Interviewer: What is the target, and where is the site?

Designer: It is a Bacteroidota protein containing the non-repeat region domain of UDP-3-O-[3-hydroxymyristoyl] glucosamine N-acyltransferase. Our binder, a nanobody, is modelled against a helical patch and a neighbouring loop. All structures and outcomes here are computed, and none is confirmed by experiment.

Interviewer: The target sequence is: MQLAQPISVKQAAEILNCTYKGDGEILINGINEIHKVTTGDLTFVDVPKYYVKALNSAATVILINQETDFPEGKALIISQEPFTDFNKLVNHFRSEEKPAKYSHWNKFRFGGWDKG

The starting nanobody is: EVQLQASGGGFVQPGGSLRLSCAASGYTLGAYSVGWFRQAPGKEREFVSAISRGDGSATYYADSVKGRFTISRDNSKNTVYLQMNSLRAEDTATYYCAPVVIPNNRVLYDPDGYWGQGTQVTVSS

Backbone model:
């Protein structure tokens, strides 16, 4: 989803009652699932096996369940439940919109990423 | 997806040295933490070494290569290096480089990511 007004990483973290890492003044222009992200988007990851994919994506801000190193120009928001908090942000900016669904890489479902 | 290519492999006698290079096309490699991995025939791919993004202030090594291998980066050349000294027969493998992340000093990688062709290192008398 595209935001009507950009918000900062610091502002998003405050809405979620979460800490952040990186430049808190980085602007979030949209909120999308990992396979739809563009520059300026916030996305989420909650399974370590997908951390590399999320952090190397086009997303600028990653809502994540543990602190890690991340590429220059990006920021992290540290959340105990990134999927829940992702949907909290979506609902905060869209009273009628349903939370984004990205079932194949949340902690209950695996995509085809793991070769086993 | 970022695609890294390893090069610089070859044949070398035990005790010899080689330097491997890891390069990216179309990416600023300095923005990424990078890991080296190797795979001998019939074995699983294993971790060798990693270097943190930016100036490379944090480095990591598998116990089997500590003191013999040195990872480094030169961001002006957009390249990560693996200097391999005191090579042994058991270092014979195809070597790969890939982007990693390092939460809590633990190196994580995407096993289903792009690994490329790698570069062959053969240590034999």
């Amino acid at each position: 989803m595209q935001l009507a007004q950009p918000i900062s990483v610091k502002q998003a973290a405050e809405i979620l009652n979460c800490t952040y890492k990186g430049d808190g003044e980085i602007l979030i222009n949209g909120i999308n699932e990992i396979h739809k992200v563009t520059t300026g988007d916030l996305t989420f990851v909650d399974v370590p096996k997908y951390y590399v994919k999320a952090l190397n994506s086009a997303a600028t801000v990653i809502l994540i369940n543990q602190e890690t190193d991340f590429p220059e120009g990006k920021a992290l928001i540290i959340s105990q439940e990134p999927f829940t908090d992702f949907n909290k942000l979506v609902n905060h900016f869209r009273s009628e919109e349903k939370p984004a669904k990205y079932s194949h890489w949340n902690k209950f479902r695996f995509g085809g990423w793991d070769k086993g | 997806e970022v695609q890294l290519q390893a090069s610089g492999g070859g044949f070398v006698q035990p005790g010899g040295s080689l330097r491997l290079s890891c390069a990216a096309s179309g990416y600023t490699l300095g923005a990424y933490s990078v890991g080296w991995f190797r795979q001998a025939p019939g074995k699983e791919r294993e971790f060798v070494s990693a270097i943190s993004r930016g100036d490379g202030s944090a480095t990591y090594y598998a116990d089997s290569v500590k003191g013999r291998f040195t990872i480094s980066r030169d961001n002006s050349k957009n390249t990560v290096y693996l200097q391999m000294n005191s090579l042994r027969a058991e270092d014979t493998a195809t070597y790969y480089c890939a982007p990693v992340v390092i939460p809590n000093n633990r190196v994580l990688y995407d096993p289903d990511g792009y690994w490329g062709q790698g570069t062959q290192v053969t240590v034999s008398s």

Numbering is sequential along each chain, with no antibody scheme. If the binder carried D110→N, would its binding get stronger?

Designer: No, it is predicted to weaken instead. D110, in the binder's CDR3 loop, rests against target V52. With asparagine, similar in size but neutral, the binder cannot be placed reliably, so the charge may matter.

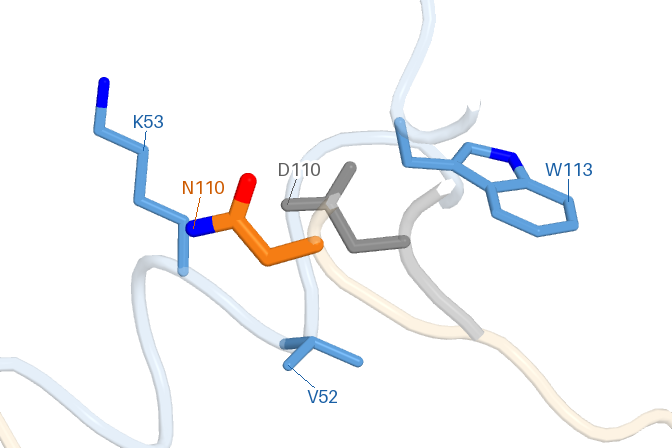
D110→N near target V52, K53 and W113, with the old side chain gray, the new one orange and target residues blue. In every panel, a dashed line is a polar contact in that particular model; some don't hold up in repeat predictions, and the text doesn't count them.

Interviewer: Assuming the D110→G variant were built, would it beat the starting design?

Designer: Probably not; it is predicted to fall short. Glycine removes the side chain that meets target V52, and the docking is again uncertain. Both replacements discard the carboxylate, a plausible common cause.

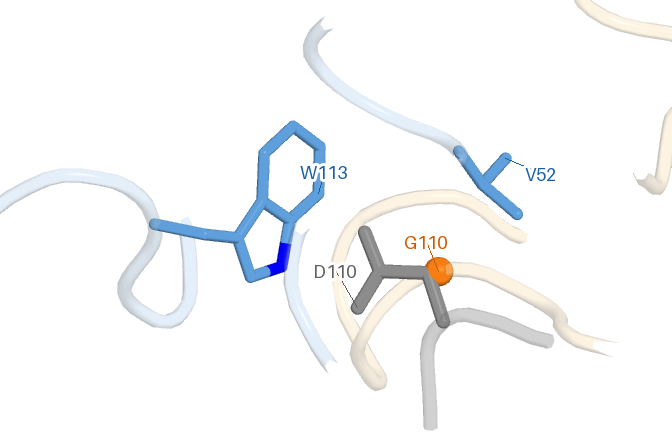
D110→G near target V52 and W113.

Interviewer: Describe the predicted binding consequence of A58→T.

Designer: None. Neither alanine nor threonine makes lasting contact with the target from this CDR2 position, and alanine stays.

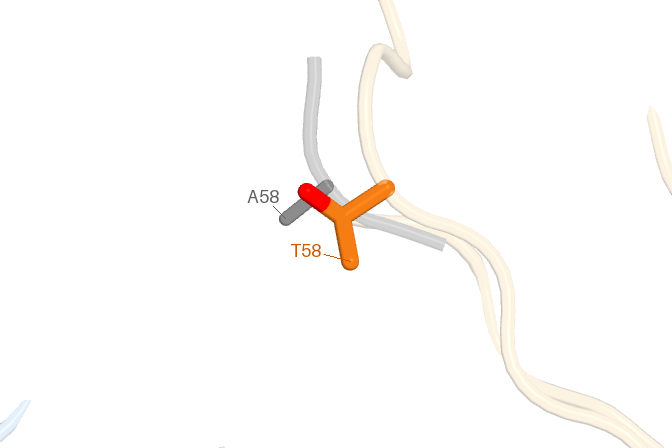
A58→T, with no target residue near enough to draw.

Interviewer: If you tried Y32→R, what would you anticipate?

Designer: A decline in predicted binding. This CDR1 tyrosine lies against target N56 and P71, whereas arginine leaves no dependable arrangement. A flexible, charged side chain may suit that uncharged patch less than a ring does.

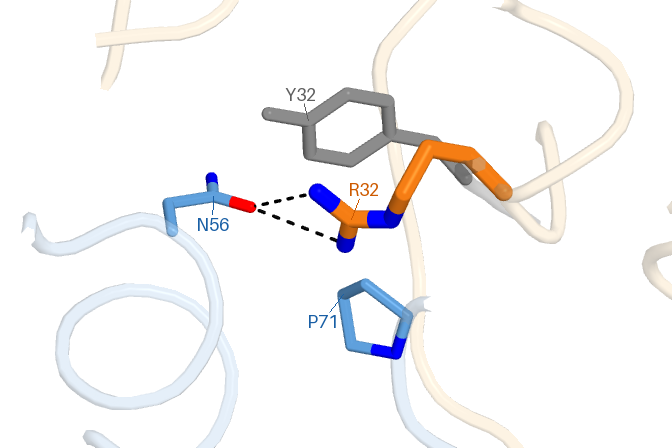
Y32→R near target N56 and P71.

Interviewer: True or false: D112→E would cost the binder some binding.

Designer: False; predicted binding is retained. The CDR3 aspartate has no consistent partner here. The longer glutamate grazes target K53, and binder A31 picks up target E72, but with no net benefit the replacement is dropped.

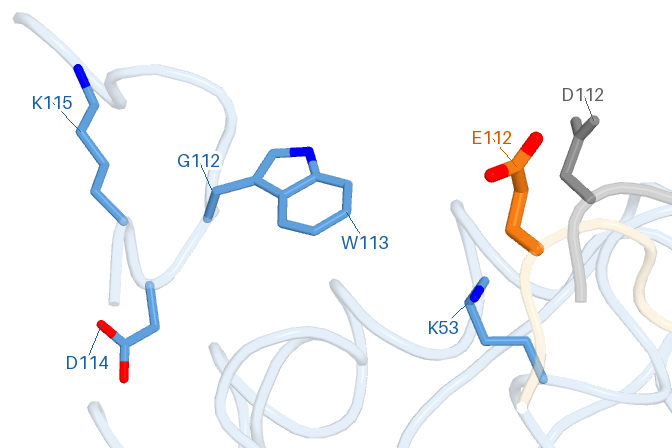
D112→E near target K53, G112, W113, D114 and K115.

Interviewer: If the binder carried Y32→V, would binding get stronger?

Designer: No, it is expected to stay about the same. Valine gives up the packing against target P71 and only brushes N56, so the ring seems dispensable in this design. With nothing gained, tyrosine stays.

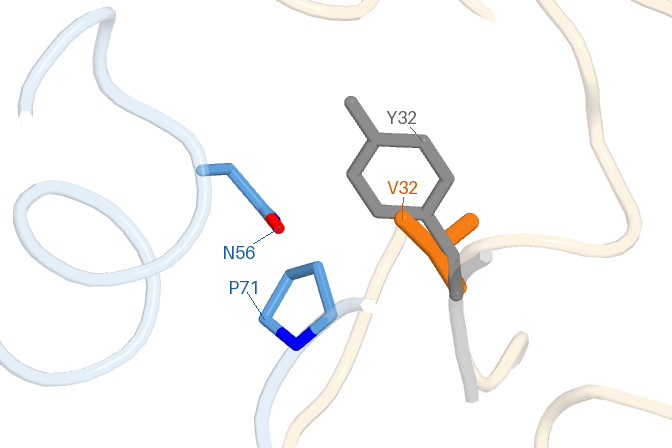
Y32→V near target N56 and P71.

Interviewer: Assuming a variant with P99→G and P111→I were built, would it beat the starting design?

Designer: Probably not; its predicted binding falls short. In CDR3, P99 lightly touches target V52 and N56, while P111 has no stable contact. The variant's placement is uncertain. Prolines restrict the backbone, so losing them may loosen the loop, but this round cannot apportion the blame.

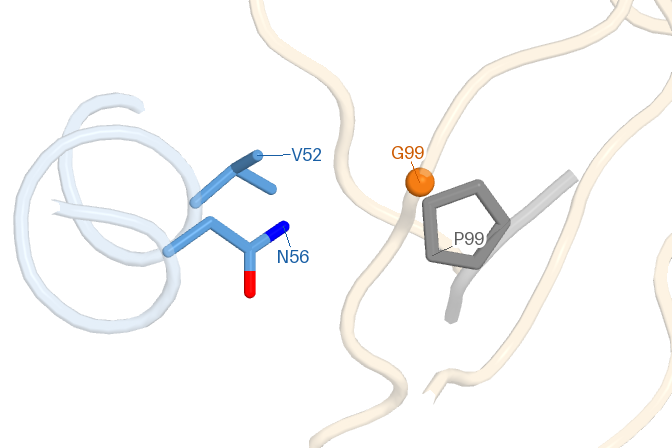
P99→G near target V52 and N56.

Interviewer: What is the predicted consequence of P111→M alone?

Designer: Decline. The binder no longer settles convincingly on the target. Since P111 has no regular partner there, contacts don't explain this; I infer that it helps shape CDR3.

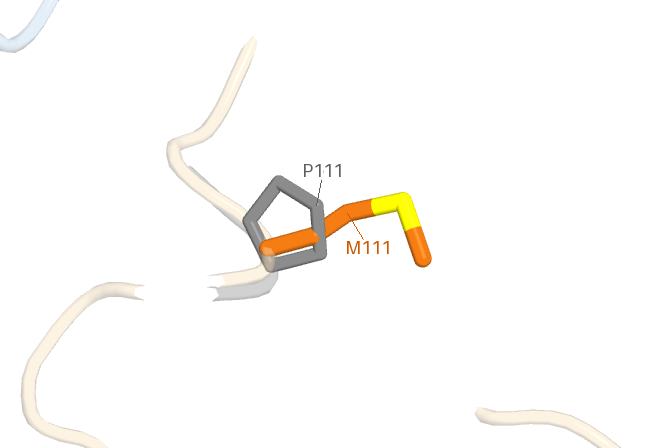
P111→M, with no target residue near enough to draw.

Interviewer: If you tried S33→Y together with N104→T, what would you anticipate?

Designer: A decline in modelled binding. S33 in CDR1 hydrogen-bonds to target D69, and N104 in CDR3 to target Q66. The variant gives no trustworthy complex. Tyrosine might crowd D69, or threonine might not reach Q66, but the effects cannot be separated.

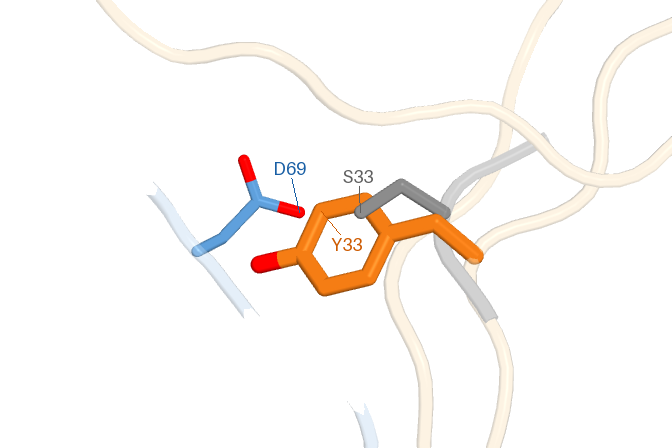
S33→Y near target D69.

Interviewer: True or false: L108→V would cost some binding.

Designer: False; it makes a large predicted gain and becomes the best design so far. Both side chains sit against target P48, and the new contacts arise elsewhere. Binder R53, in CDR2, now packs against target D69 and forms a salt bridge with it, while binder P99 settles onto target V52. The shorter side chain in CDR3 may let the whole binder seat better.

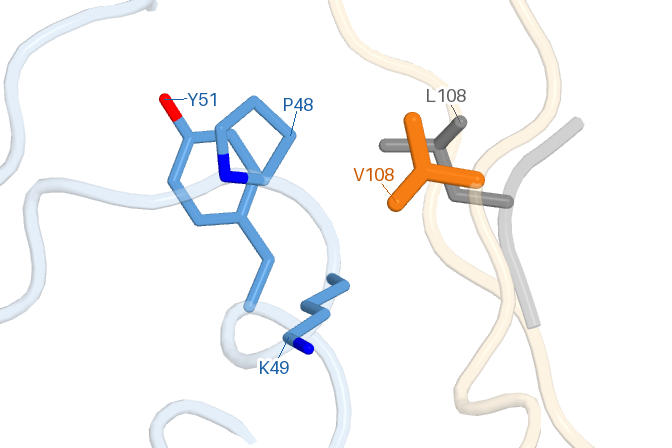
L108→V near target P48, K49 and Y51.

Interviewer: With V108 carried forward, would P99→D make binding stronger?

Designer: No, it is predicted to weaken sharply. Proline packs against target V52, and with aspartate the binder has no clear placement. A charge beside that nonpolar side chain is probably costly, as is a freer backbone.

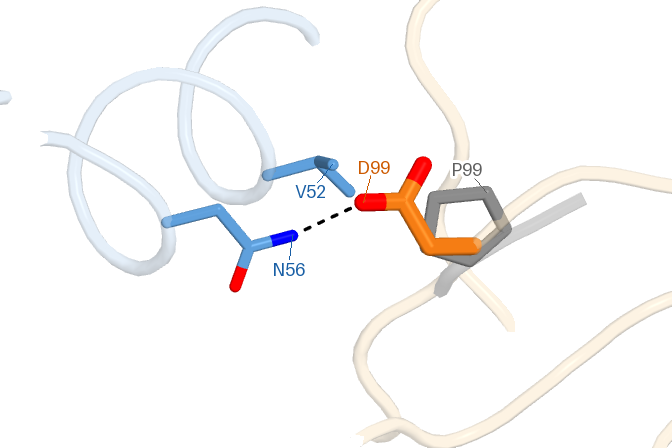
P99→D near target V52 and N56.

Interviewer: Assuming Y32→H and N104→G were built in together, would they beat the best design so far?

Designer: Probably not; the pair is predicted to fall short. Histidine trades tyrosine's packing against target N56 for a hydrogen bond and meets target P71. Glycine loses the hydrogen bond to target Q66, only skimming it and E67. Binder R53 also comes off target P71, and binder P99 off target V52. Either replacement could be responsible, but a new hydrogen bond evidently guarantees no overall gain.

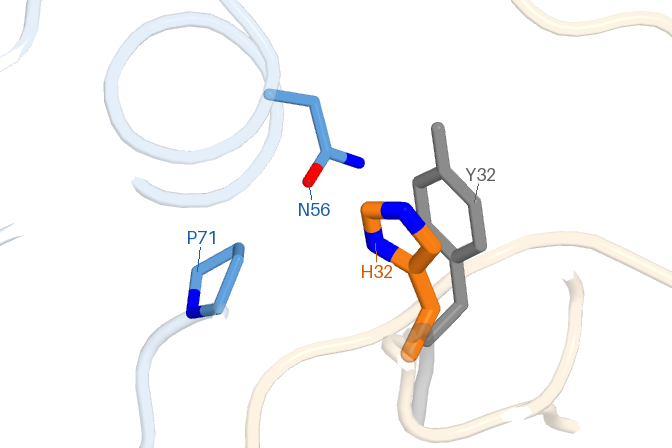
Y32→H near target N56 and P71.

Interviewer: Describe the predicted consequence of Y32→I.

Designer: Decline. Packing against target N56 fades to a light touch. Binder R53 loses its packing and salt bridge with target D69, and binder P99 leaves target V52. Those contacts come with V108, which may explain why the similar valine at 32 is harmless in the starting design: they aren't there to lose.

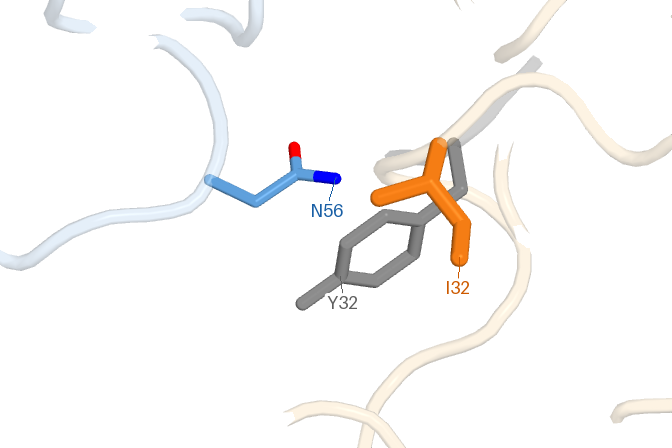
Y32→I near target N56.

Interviewer: If you tried S33→T, what would you anticipate?

Designer: An improvement in predicted binding, so T33 joins V108. Serine and threonine both hydrogen-bond to target D69, so the contacts don't explain the gain. Threonine's extra methyl may hold the hydroxyl in a useful orientation.

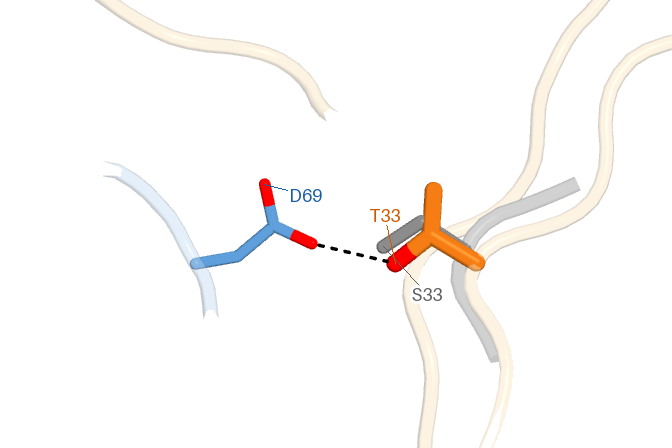
S33→T near target D69.

Interviewer: True or false: adding A31→I and P103→V would cost some binding.

Designer: False; predicted binding improves, and both are kept. Position 31, in CDR1, only grazes target P71 either way. In CDR3, V103 keeps proline's contacts with target Y51 and T68 and adds Q66. Binder V101 gains target T68, while binder I102 packs against target D69 and adds a hydrogen bond between their backbones. Binder N104 loses its bond to target Q66. Valine may let CDR3 lie closer along the target loop, though neither replacement appears alone to earn the credit.

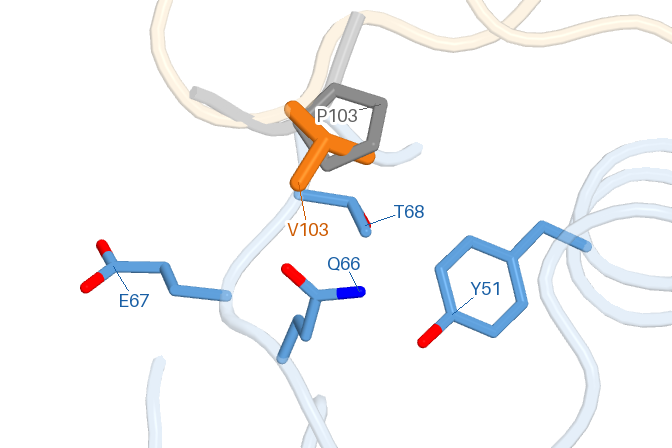
P103→V near target Y51, Q66, E67 and T68.

Interviewer: If that binder carried V100→W, would binding get stronger?

Designer: No, it is predicted to weaken greatly, so valine stays. V100, in CDR3, just reaches target V52, and with tryptophan no reliable complex emerges. The bulky ring may collide with the target or distort the loop.

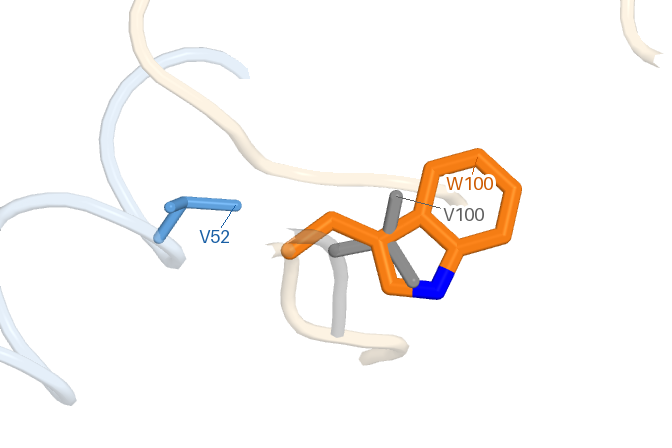
V100→W laid onto the earlier design's pose, near target V52.

Interviewer: Which design is best overall?

Designer: The one carrying A31→I, S33→T, P103→V and L108→V. Its predicted binding is far better than the starting design's, and its interface is modelled with confidence. Its sequence is: EVQLQASGGGFVQPGGSLRLSCAASGYTLGIYTVGWFRQAPGKEREFVSAISRGDGSATYYADSVKGRFTISRDNSKNTVYLQMNSLRAEDTATYYCAPVVIVNNRVVYDPDGYWGQGTQVTVSS

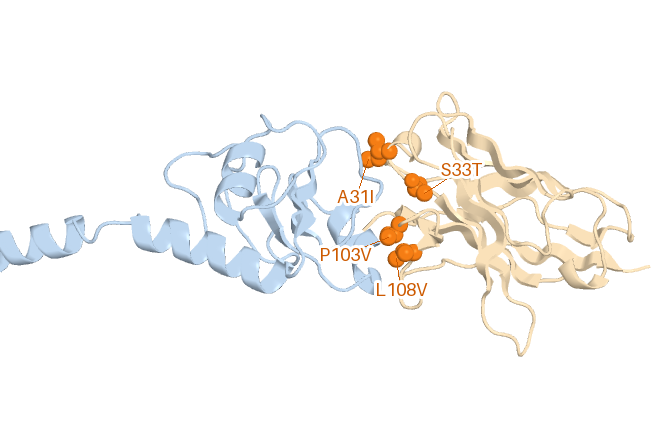
The whole final complex, with the target pale blue, the binder pale orange and side chains that differ from the start as orange spheres.

Interviewer: What does this target want from a binder?

Designer: On the helical patch, the predictions favor compact nonpolar side chains: binder V108 on target P48, P99 on target V52, and V101 on target Y51, V52 and L55. Binder V103 spans from target Y51 to Q66 and T68.

On the loop, they favor surrounding target D69 with a small hydroxyl side chain at binder 33, preferably threonine, a positive charge from binder R53, and the backbone of binder I102. Tyrosine at binder 32, against target N56, is unbeaten by the alternatives tried. The binder's acidic D110 and D112 meet target K49, the latter through a salt bridge.

The predictions argue against removing the binder's acid at 110, replacing its prolines at 99 or 111, putting arginine or isoleucine at 32, or putting tryptophan's bulk at 100. Even positions with little direct contact can matter, probably because they shape the loop that carries the interface.